The target was a DUF2187 domain-containing protein from Lactobacillaceae.

Target sequence: MPLKPNELAEQNSKFRIGDVLLAEPYGGLQHPITGQVERIYENSLLIEITDNQKDDQITVTEMNHRAVVPMDSVEIIKHGPKPKPADGDGNKK

Starting minibinder sequence: MEKRYKLLYRLPDGIEGAMVVRLTEEEAREIRDLVKDLKDEGISEKRRNEAHNRISEIMGKAFKISPKDFQKLEGLELEELPEQ

Modelled complex:
């Protein structure tokens, strides 16, 4: 089966779906945030925000707990689960 | 003078988010006009891409995303936010 573009990008990237990241503040945030990777793009990541400073709580709610962050502005804290060798177990969040 | 705004977006799989940014009144007006163009059912793909690129360019003062990645954000809407 051919890989979908998003799957190919994930396969060739140091990032994985489910990675936990520390991201630099931007876009109205004043402090770094922690998030979990939901999508991997060419130069950026979509993350679900999982931790933030209280001063940013209103802004995080305004962002619907999602951020698109540049790959060069993040630090991987913890890797997500390894991809399986086959794609037969394709359920995702 | 700049005010707080959020640029709402939706991904193809239904995930919704927003980018929060400070914009001048002129920047906000331009984005609002571009968003209106994107809602025009007759818009060409070329003009749609141009509108996304221009919105991305304005947002780029606070947000670094390539135009190609930005074009994957759908359902764009601009809302003014209260000051904190």
């Amino acid at each position: 089966m051919p890989l979908k573009p998003n799957e190919l990008a994930e396969q060739n990237s140091k990032f994985r779906i489910g990675d936990v990241l520390l991201a630099e503040p931007y876009g109205g945030l004043q402090h770094p945030i922690t998030g979990q990777v939901e999508r991997i793009y060419e130069n950026s990541l979509l993350i679900e925000i999982t931790d933030n400073q209280k001063d940013d709580q209103i802004t995080v709610t305004e962002m619907n707990h999602r951020a698109v962050v540049p790959m060069d502005s993040v630090e991987i804290i913890k890797h997500g689960p390894k991809p399986k060798p086959a794609d037969g177990d394709g359920n995702k969040k | 003078m700049e005010k707080r705004y959020k640029l709402l977006y939706r991904l193809p799989d239904g995930i919704e988010g927003a980018m929060v940014v400070r914009l001048t009144e002129e920047e906000a007006r331009e984005i609002r006009d571009l968003v209106k163009d994107l809602k025009d059912e007759g818009i060409s793909e070329k003009r749609r891409n141009e509108a996304h690129n221009r919105i991305s360019e304005i947002m780029g003062k606070a947000f670094k995303i390539s135009p190609k990645d930005f074009q994957k954000l759908e359902g764009l809407e601009l809302e003014e936010l209260p000051e904190q």

Every structure and binding outcome described here was predicted by computation, not measured.

## Round 1: S66Y

With S66Y installed, the design was predicted to be a superior binder, and it became the template. Ser66, in a binder loop, had only grazed target Asn43. The larger tyrosine rested against that residue, as binder Asp69 now did too, so fuller coverage of this target loop probably helped.

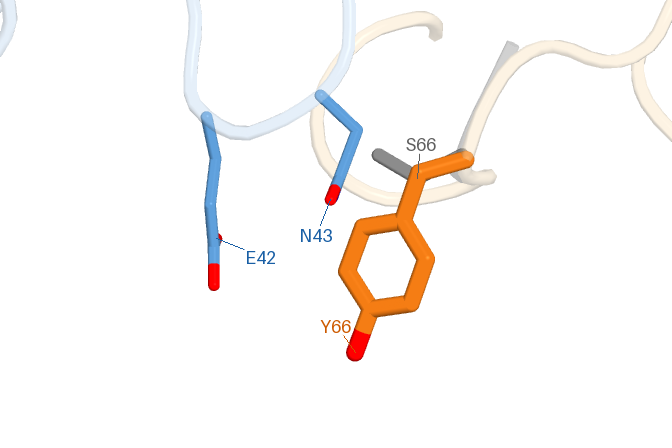
S66Y beside target Glu42 and Asn43, with the old side chain gray, the new one orange and target residues blue. The close-ups each come from a single predicted structure, whose polar contacts are dashed; the text goes by what most predictions agree on, which may be fewer bonds.

## Round 2: R4H

When R4H was introduced, the computed verdict for binding was impairment. Arg4, on the binder's first strand, had formed a salt bridge with target Glu62. Histidine, shorter and mostly uncharged, made no lasting contact. Binder Lys6 paired with the glutamate instead, apparently without making up the loss.

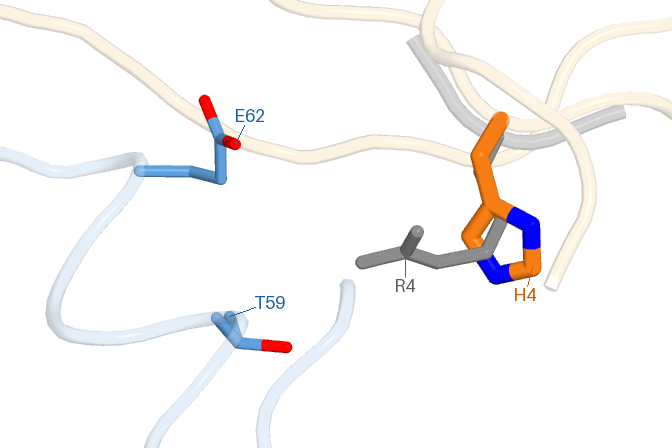
R4H near target Thr59 and Glu62.

## Round 3: K6R, A18P and L81I

Predicted binding with K6R, A18P and L81I worsened. The replaced positions kept their contacts with target Glu62 and Met63, but binder Leu11, Ile65 and Tyr66 came away from target Leu46, Val68 and Asn43, respectively. Proline may have distorted the binder's second strand, though its effect was not isolated.

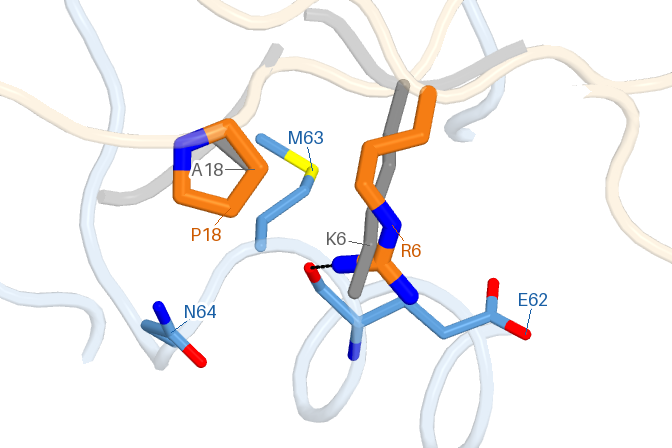
A18P and K6R with target Glu62, Met63 and Asn64.

## Round 4: D13A

D13A was predicted to be highly unfavorable for binding. Asp13 had reached from a binder loop to form a salt bridge with target Arg39. With alanine there, the binder could not be placed reliably, suggesting that this charge pair was an important anchor.

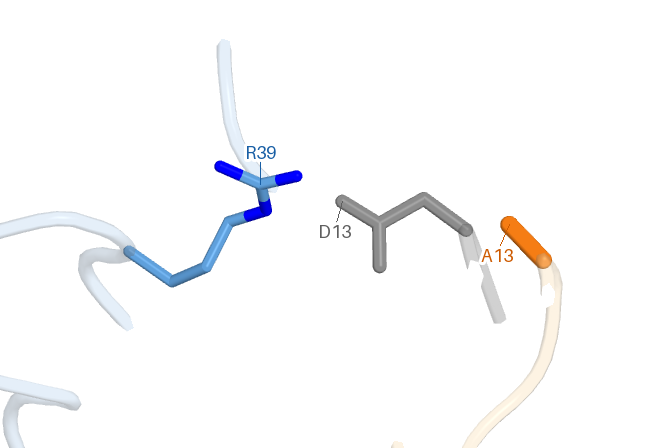
D13A laid onto the template's pose, beside target Arg39.

## Round 5: R4M, D13P and M19D

With R4M, D13P and M19D installed, the modelled binder was far inferior. No dependable binding arrangement emerged. The replacements removed the salt-bridge partners of target Glu62 and Arg39, and put a charge on the second strand where binder Met19 had lacked a consistent contact. Losing binder Asp13 might alone have sufficed.

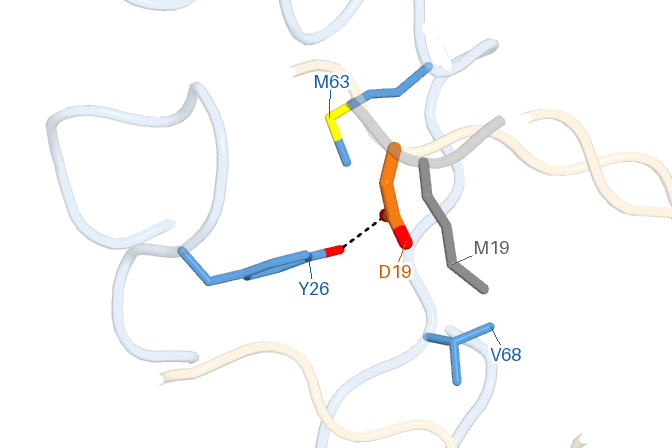
M19D among target Tyr26, Met63 and Val68.

## Round 6: E16I, F63L and L81H

When E16I, F63L and L81H were introduced, the predicted verdict was severe impairment. In the template, binder Glu16 had skimmed target Asn64 and Arg66, while binder loop residues Phe63 and Leu81 lay against target Tyr26 and Glu62. The variant's placement was uncertain. Loss of the aromatic pairing was one possible cause.

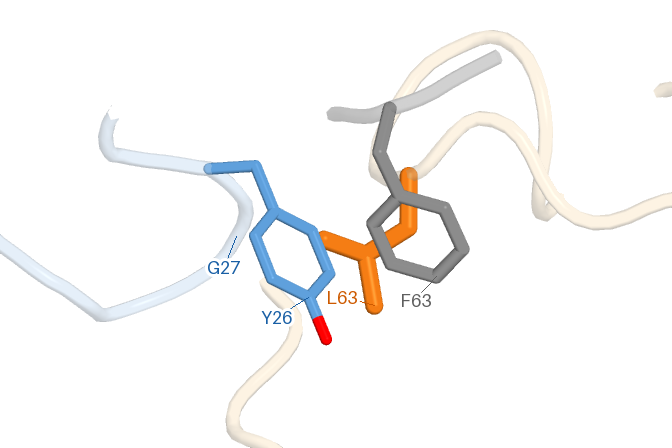
F63L overlaid on the template's pose, near target Tyr26 and Gly27.

## Round 7: Y9L

Computed binding with Y9L worsened sharply. Tyr9, on the binder's first strand, had leaned on target Val68, and the leucine variant gave no trustworthy complex. Leucine is hydrophobic but lacks tyrosine's ring, hydroxyl and reach, any of which may have mattered.

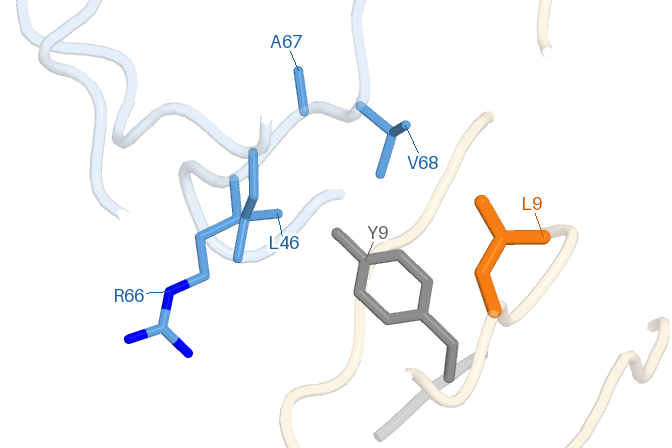
Y9L with target Leu46, Arg66, Ala67 and Val68.

## Round 8: Y9L, E16D and I65K

Together, Y9L, E16D and I65K were unfavorable for predicted binding. Binder Leu9 kept the contact with target Val68, while binder Asp16 had no stable partner. Binder position 65 traded target Val68 for a salt bridge with target Asp72, and binder Tyr66 lost its packing against target Asn43. The accompanying replacements seemed to soften the cost of Y9L.

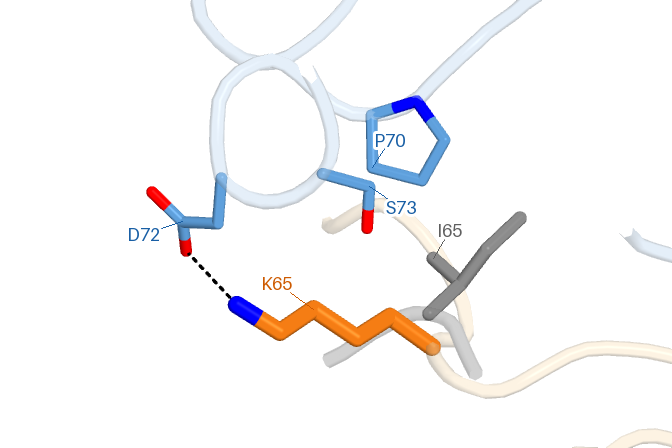
I65K near target Pro70, Asp72 and Ser73, with the old binder laid onto the new pose.

## Round 9: K6R, E16S and L73F

With K6R, E16S and L73F installed, the design was predicted to be a far superior binder, and all three joined S66Y in the template. The old residues had made faint contact at most. Now binder Arg6 hydrogen-bonded to the backbone of target Glu62, binder Ser16 bonded to target Asn64 through both backbone and side chain, and binder Phe73 settled from its loop against target Tyr41 and Val68.

Binder Ala18 also gained a backbone-to-backbone hydrogen bond with target Met63, and binder Ile15 met target Glu38, while binder Ile65 and Asp69 gave up packing against target Val68 and Asn43. Closer backbone pairing and aromatic cover of a hydrophobic patch plausibly contributed, but this round could not divide the credit.

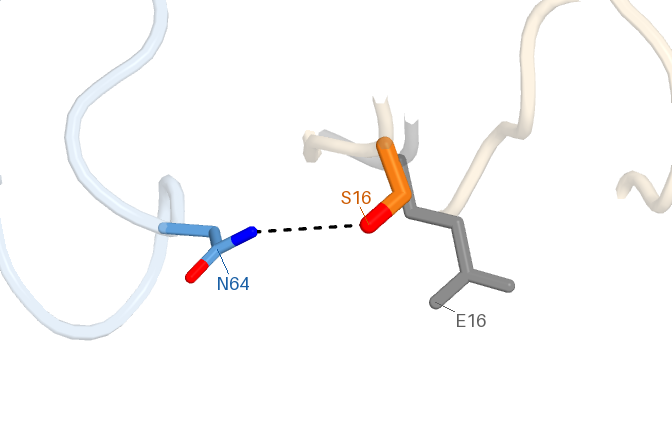
E16S beside target Asn64.

## Round 10: I15R, I65T and D69Y

When I15R, I65T and D69Y were introduced, the computed verdict was severe impairment. Binder Ile15 had covered target Glu38 and Leu46. Binder Ile65 and Asp69 had both contacted target Tyr41, with the aspartate also hydrogen-bonding to the backbone of target Glu42. The variant found no reliable fit, leaving the share of each replacement unknown.

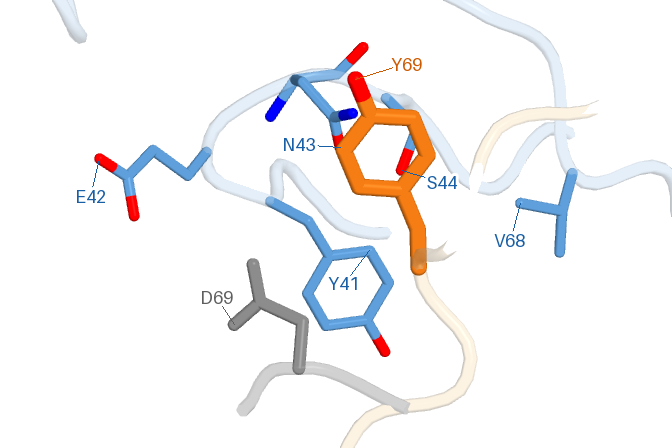
D69Y laid onto the template's pose, with target Tyr41, Glu42, Asn43, Ser44 and Val68.

## Round 11: D69K

Predicted binding with D69K worsened greatly. Asp69, in the binder's third helix, sat near the like-charged target Glu42, yet reversing its charge left the complex poorly defined. The aspartate's hydrogen bond to the target backbone and its fit against target Tyr41 probably outweighed any repulsion.

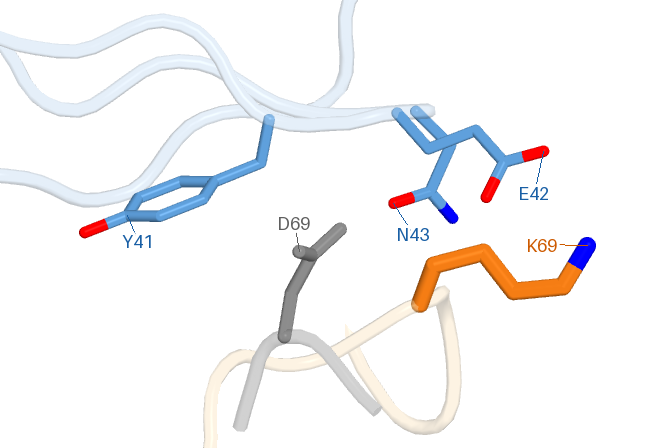
D69K overlaid on the template's pose, beside target Tyr41, Glu42 and Asn43.

## Round 12: R6S, L11P and D13T

The combination of R6S, L11P and D13T was highly unfavorable for modelled binding. No credible docking remained. It removed the side chains bonded to target Glu62 and Arg39, and put proline into the first strand where binder Leu11 had brushed target Arg39, Tyr41 and Leu46. Both lost bonds and strand disruption could have contributed.

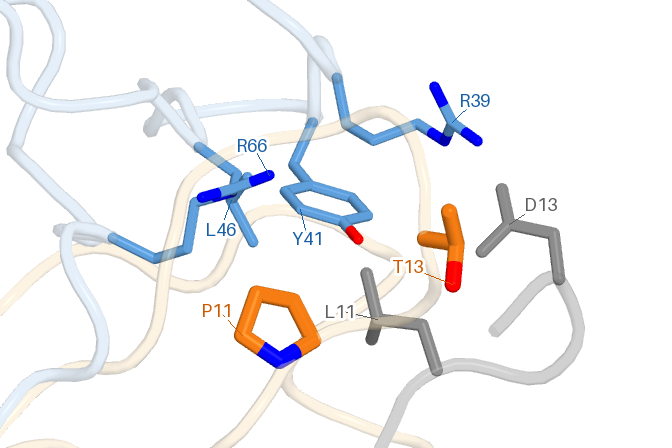
L11P and D13T laid onto the template's pose, with target Arg39, Tyr41, Leu46 and Arg66.

## Round 13: R6K

With R6K installed, the design was predicted to be a far inferior binder. Lysine kept the charge but lost the hydrogen bond to the backbone of target Glu62, and binder Ser16 lost its side-chain bond to target Asn64. This reversal isolated arginine's importance in the template, perhaps owed to its longer reach and broad guanidinium group.

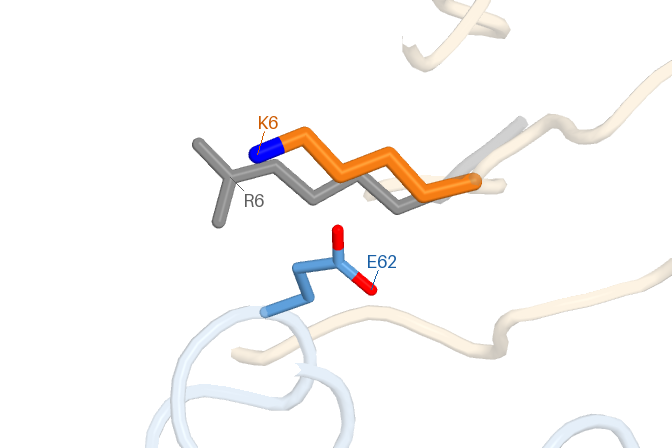
R6K beside target Glu62.

## Round 14: I15T, I65S and F73I

When I15T, I65S and F73I were introduced, the predicted verdict was major impairment. Each shrank a hydrophobic binder side chain, and together those had covered target Glu38, Leu46, Tyr41 and Val68. The binder's position became uncertain, possibly because too little nonpolar surface remained.

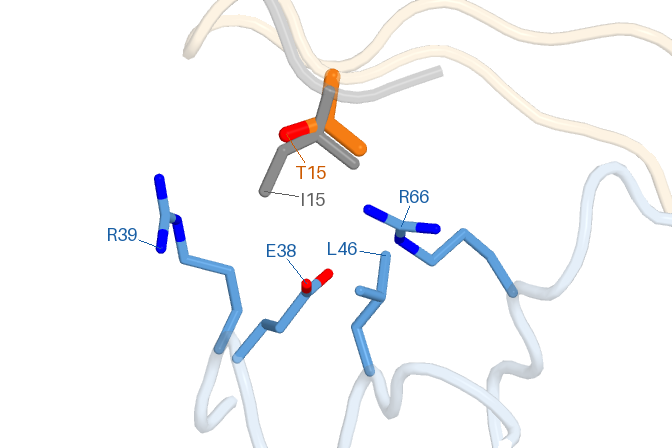
I15T overlaid on the template's pose, with target Glu38, Arg39, Leu46 and Arg66.

## Round 15: V20H

Computed binding with V20H worsened sharply. Val20, on the binder's second strand, had rested on target Thr59. Histidine reached target Gly28 and Glu62 as well, but the backbone bond between binder Ala18 and target Met63 disappeared. The bulkier ring may have wedged the backbones apart.

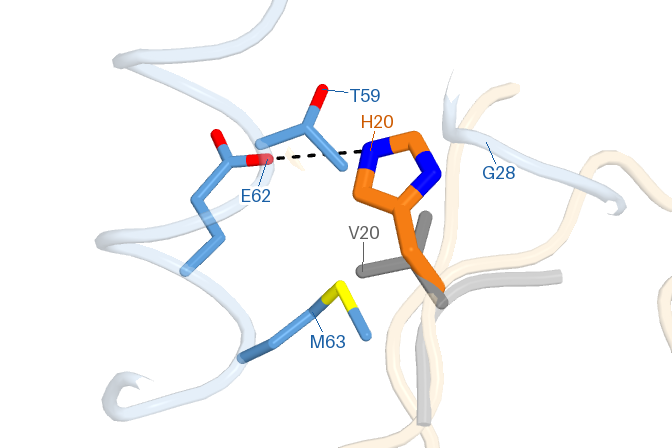
V20H among target Gly28, Thr59, Glu62 and Met63.

## Round 16: R4M, A18V and D69M

Together, R4M, A18V and D69M were highly unfavorable for predicted binding. The binder shifted, losing the salt bridge from position 4 to target Glu62 and the backbone bond from position 18 to target Met63. Binder position 69 left target Tyr41 and Glu42 for Val68, Val69 and Pro70. New contacts, including a salt bridge from binder Arg6 to target Glu62 in place of its bond to the backbone, evidently did not compensate.

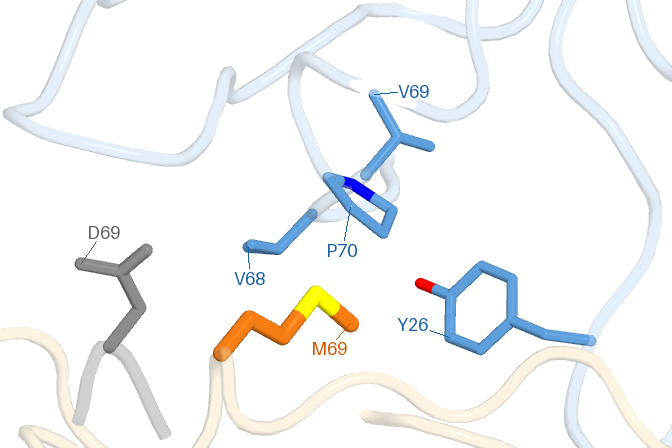
D69M with target Tyr26, Val68, Val69 and Pro70, the old binder laid onto the new pose.

## Round 17: Y66K

With Y66K installed, the modelled binder was far inferior. Binder Tyr66 had lain across target Glu42 and Asn43, its backbone hydrogen-bonding to the latter. Lysine retained only the packing against the asparagine. More distant contacts also changed, including loss of the side-chain bond from binder Ser16 to target Asn64, so the ring may have helped seat the whole binder.

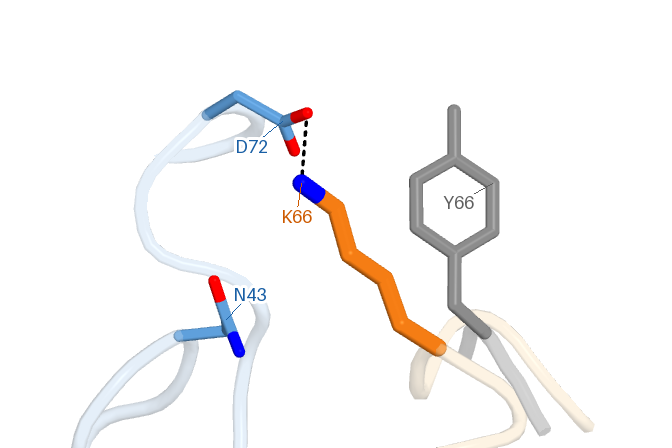
Y66K near target Asn43 and Asp72, with the old binder laid onto the new pose.

## Round 18: I15Y

When I15Y was introduced, the computed verdict was severe impairment. On the binder's second strand, tyrosine kept target Leu46 and exchanged target Glu38 for packing and a hydrogen bond with target Arg66. However, binder Ser16, Ala18 and Asp69 lost hydrogen bonds to target Asn64, Met63 and Glu42, respectively. Accommodating the ring probably disturbed the wider fit.

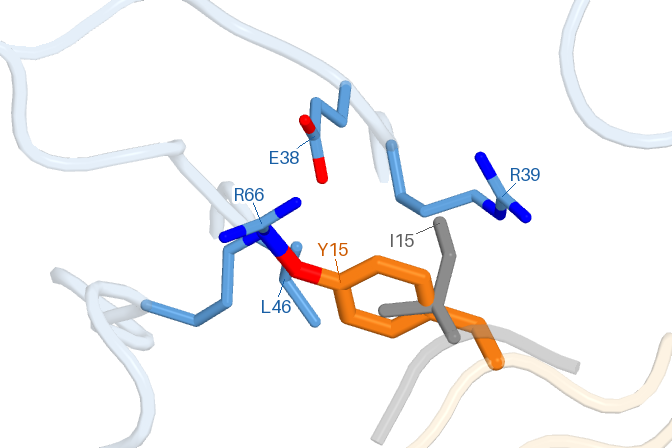
I15Y among target Glu38, Arg39, Leu46 and Arg66.

## Round 19: R6N

Predicted binding with R6N worsened greatly. Asparagine preserved the hydrogen bond to the backbone of target Glu62, so that bond alone could not explain arginine's advantage. Binder Tyr9 and Phe73 came away from target Leu46 and Tyr41, for reasons the local contacts did not reveal.

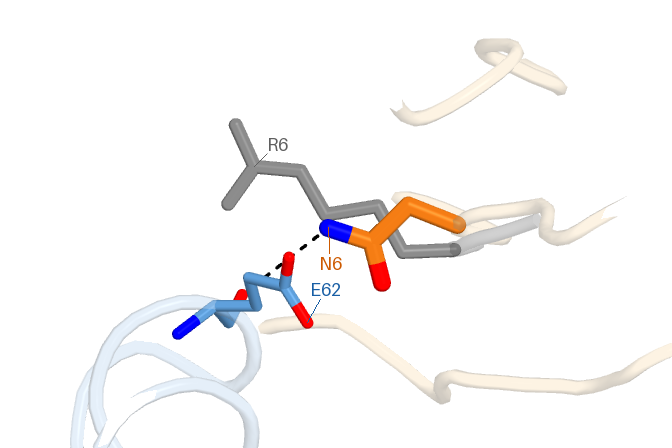
R6N beside target Glu62.

## The resulting design

The best design was the template from round 9, carrying K6R, E16S, S66Y and L73F. It was predicted to bind far better than the starting design, with a confidently modelled interface.

Final sequence: MEKRYRLLYRLPDGISGAMVVRLTEEEAREIRDLVKDLKDEGISEKRRNEAHNRISEIMGKAFKIYPKDFQKFEGLELEELPEQ

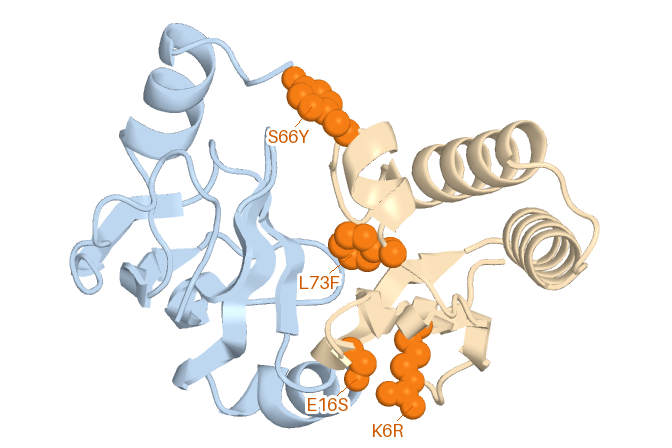
The whole final complex, with the target pale blue, the binder pale orange and the side chains changed from the start as orange spheres.

The predictions favored a binder strand lying close along target Met63 and Asn64, with small residues at binder positions 16 and 18 (serine and alanine), flanked by the branched hydrophobic Ile15 and Val20. They also favored complementary charges, with binder Asp13 facing target Arg39 and binder Arg4 facing target Glu62. At binder position 6, arginine outperformed both lysine and asparagine.

Around target Tyr41, Glu42 and Asn43, the preferred design used binder Tyr66 and Phe73 for aromatic cover and Asp69 for a hydrogen bond to the backbone. Binder Tyr9 and Phe63 supplied further rings against target Leu46 and Tyr26, although neither phenylalanine was tested alone.

The predictions argued against shrinking these aromatics, removing the salt bridges at binder positions 4 and 13, or reversing binder Asp69 merely because a like charge lay nearby. Strand prolines fared poorly too, though they were tried only in combinations. Rings at binder positions 15 and 20 were also disfavored, since they added local contacts while costing the backbone pairing with target Met63.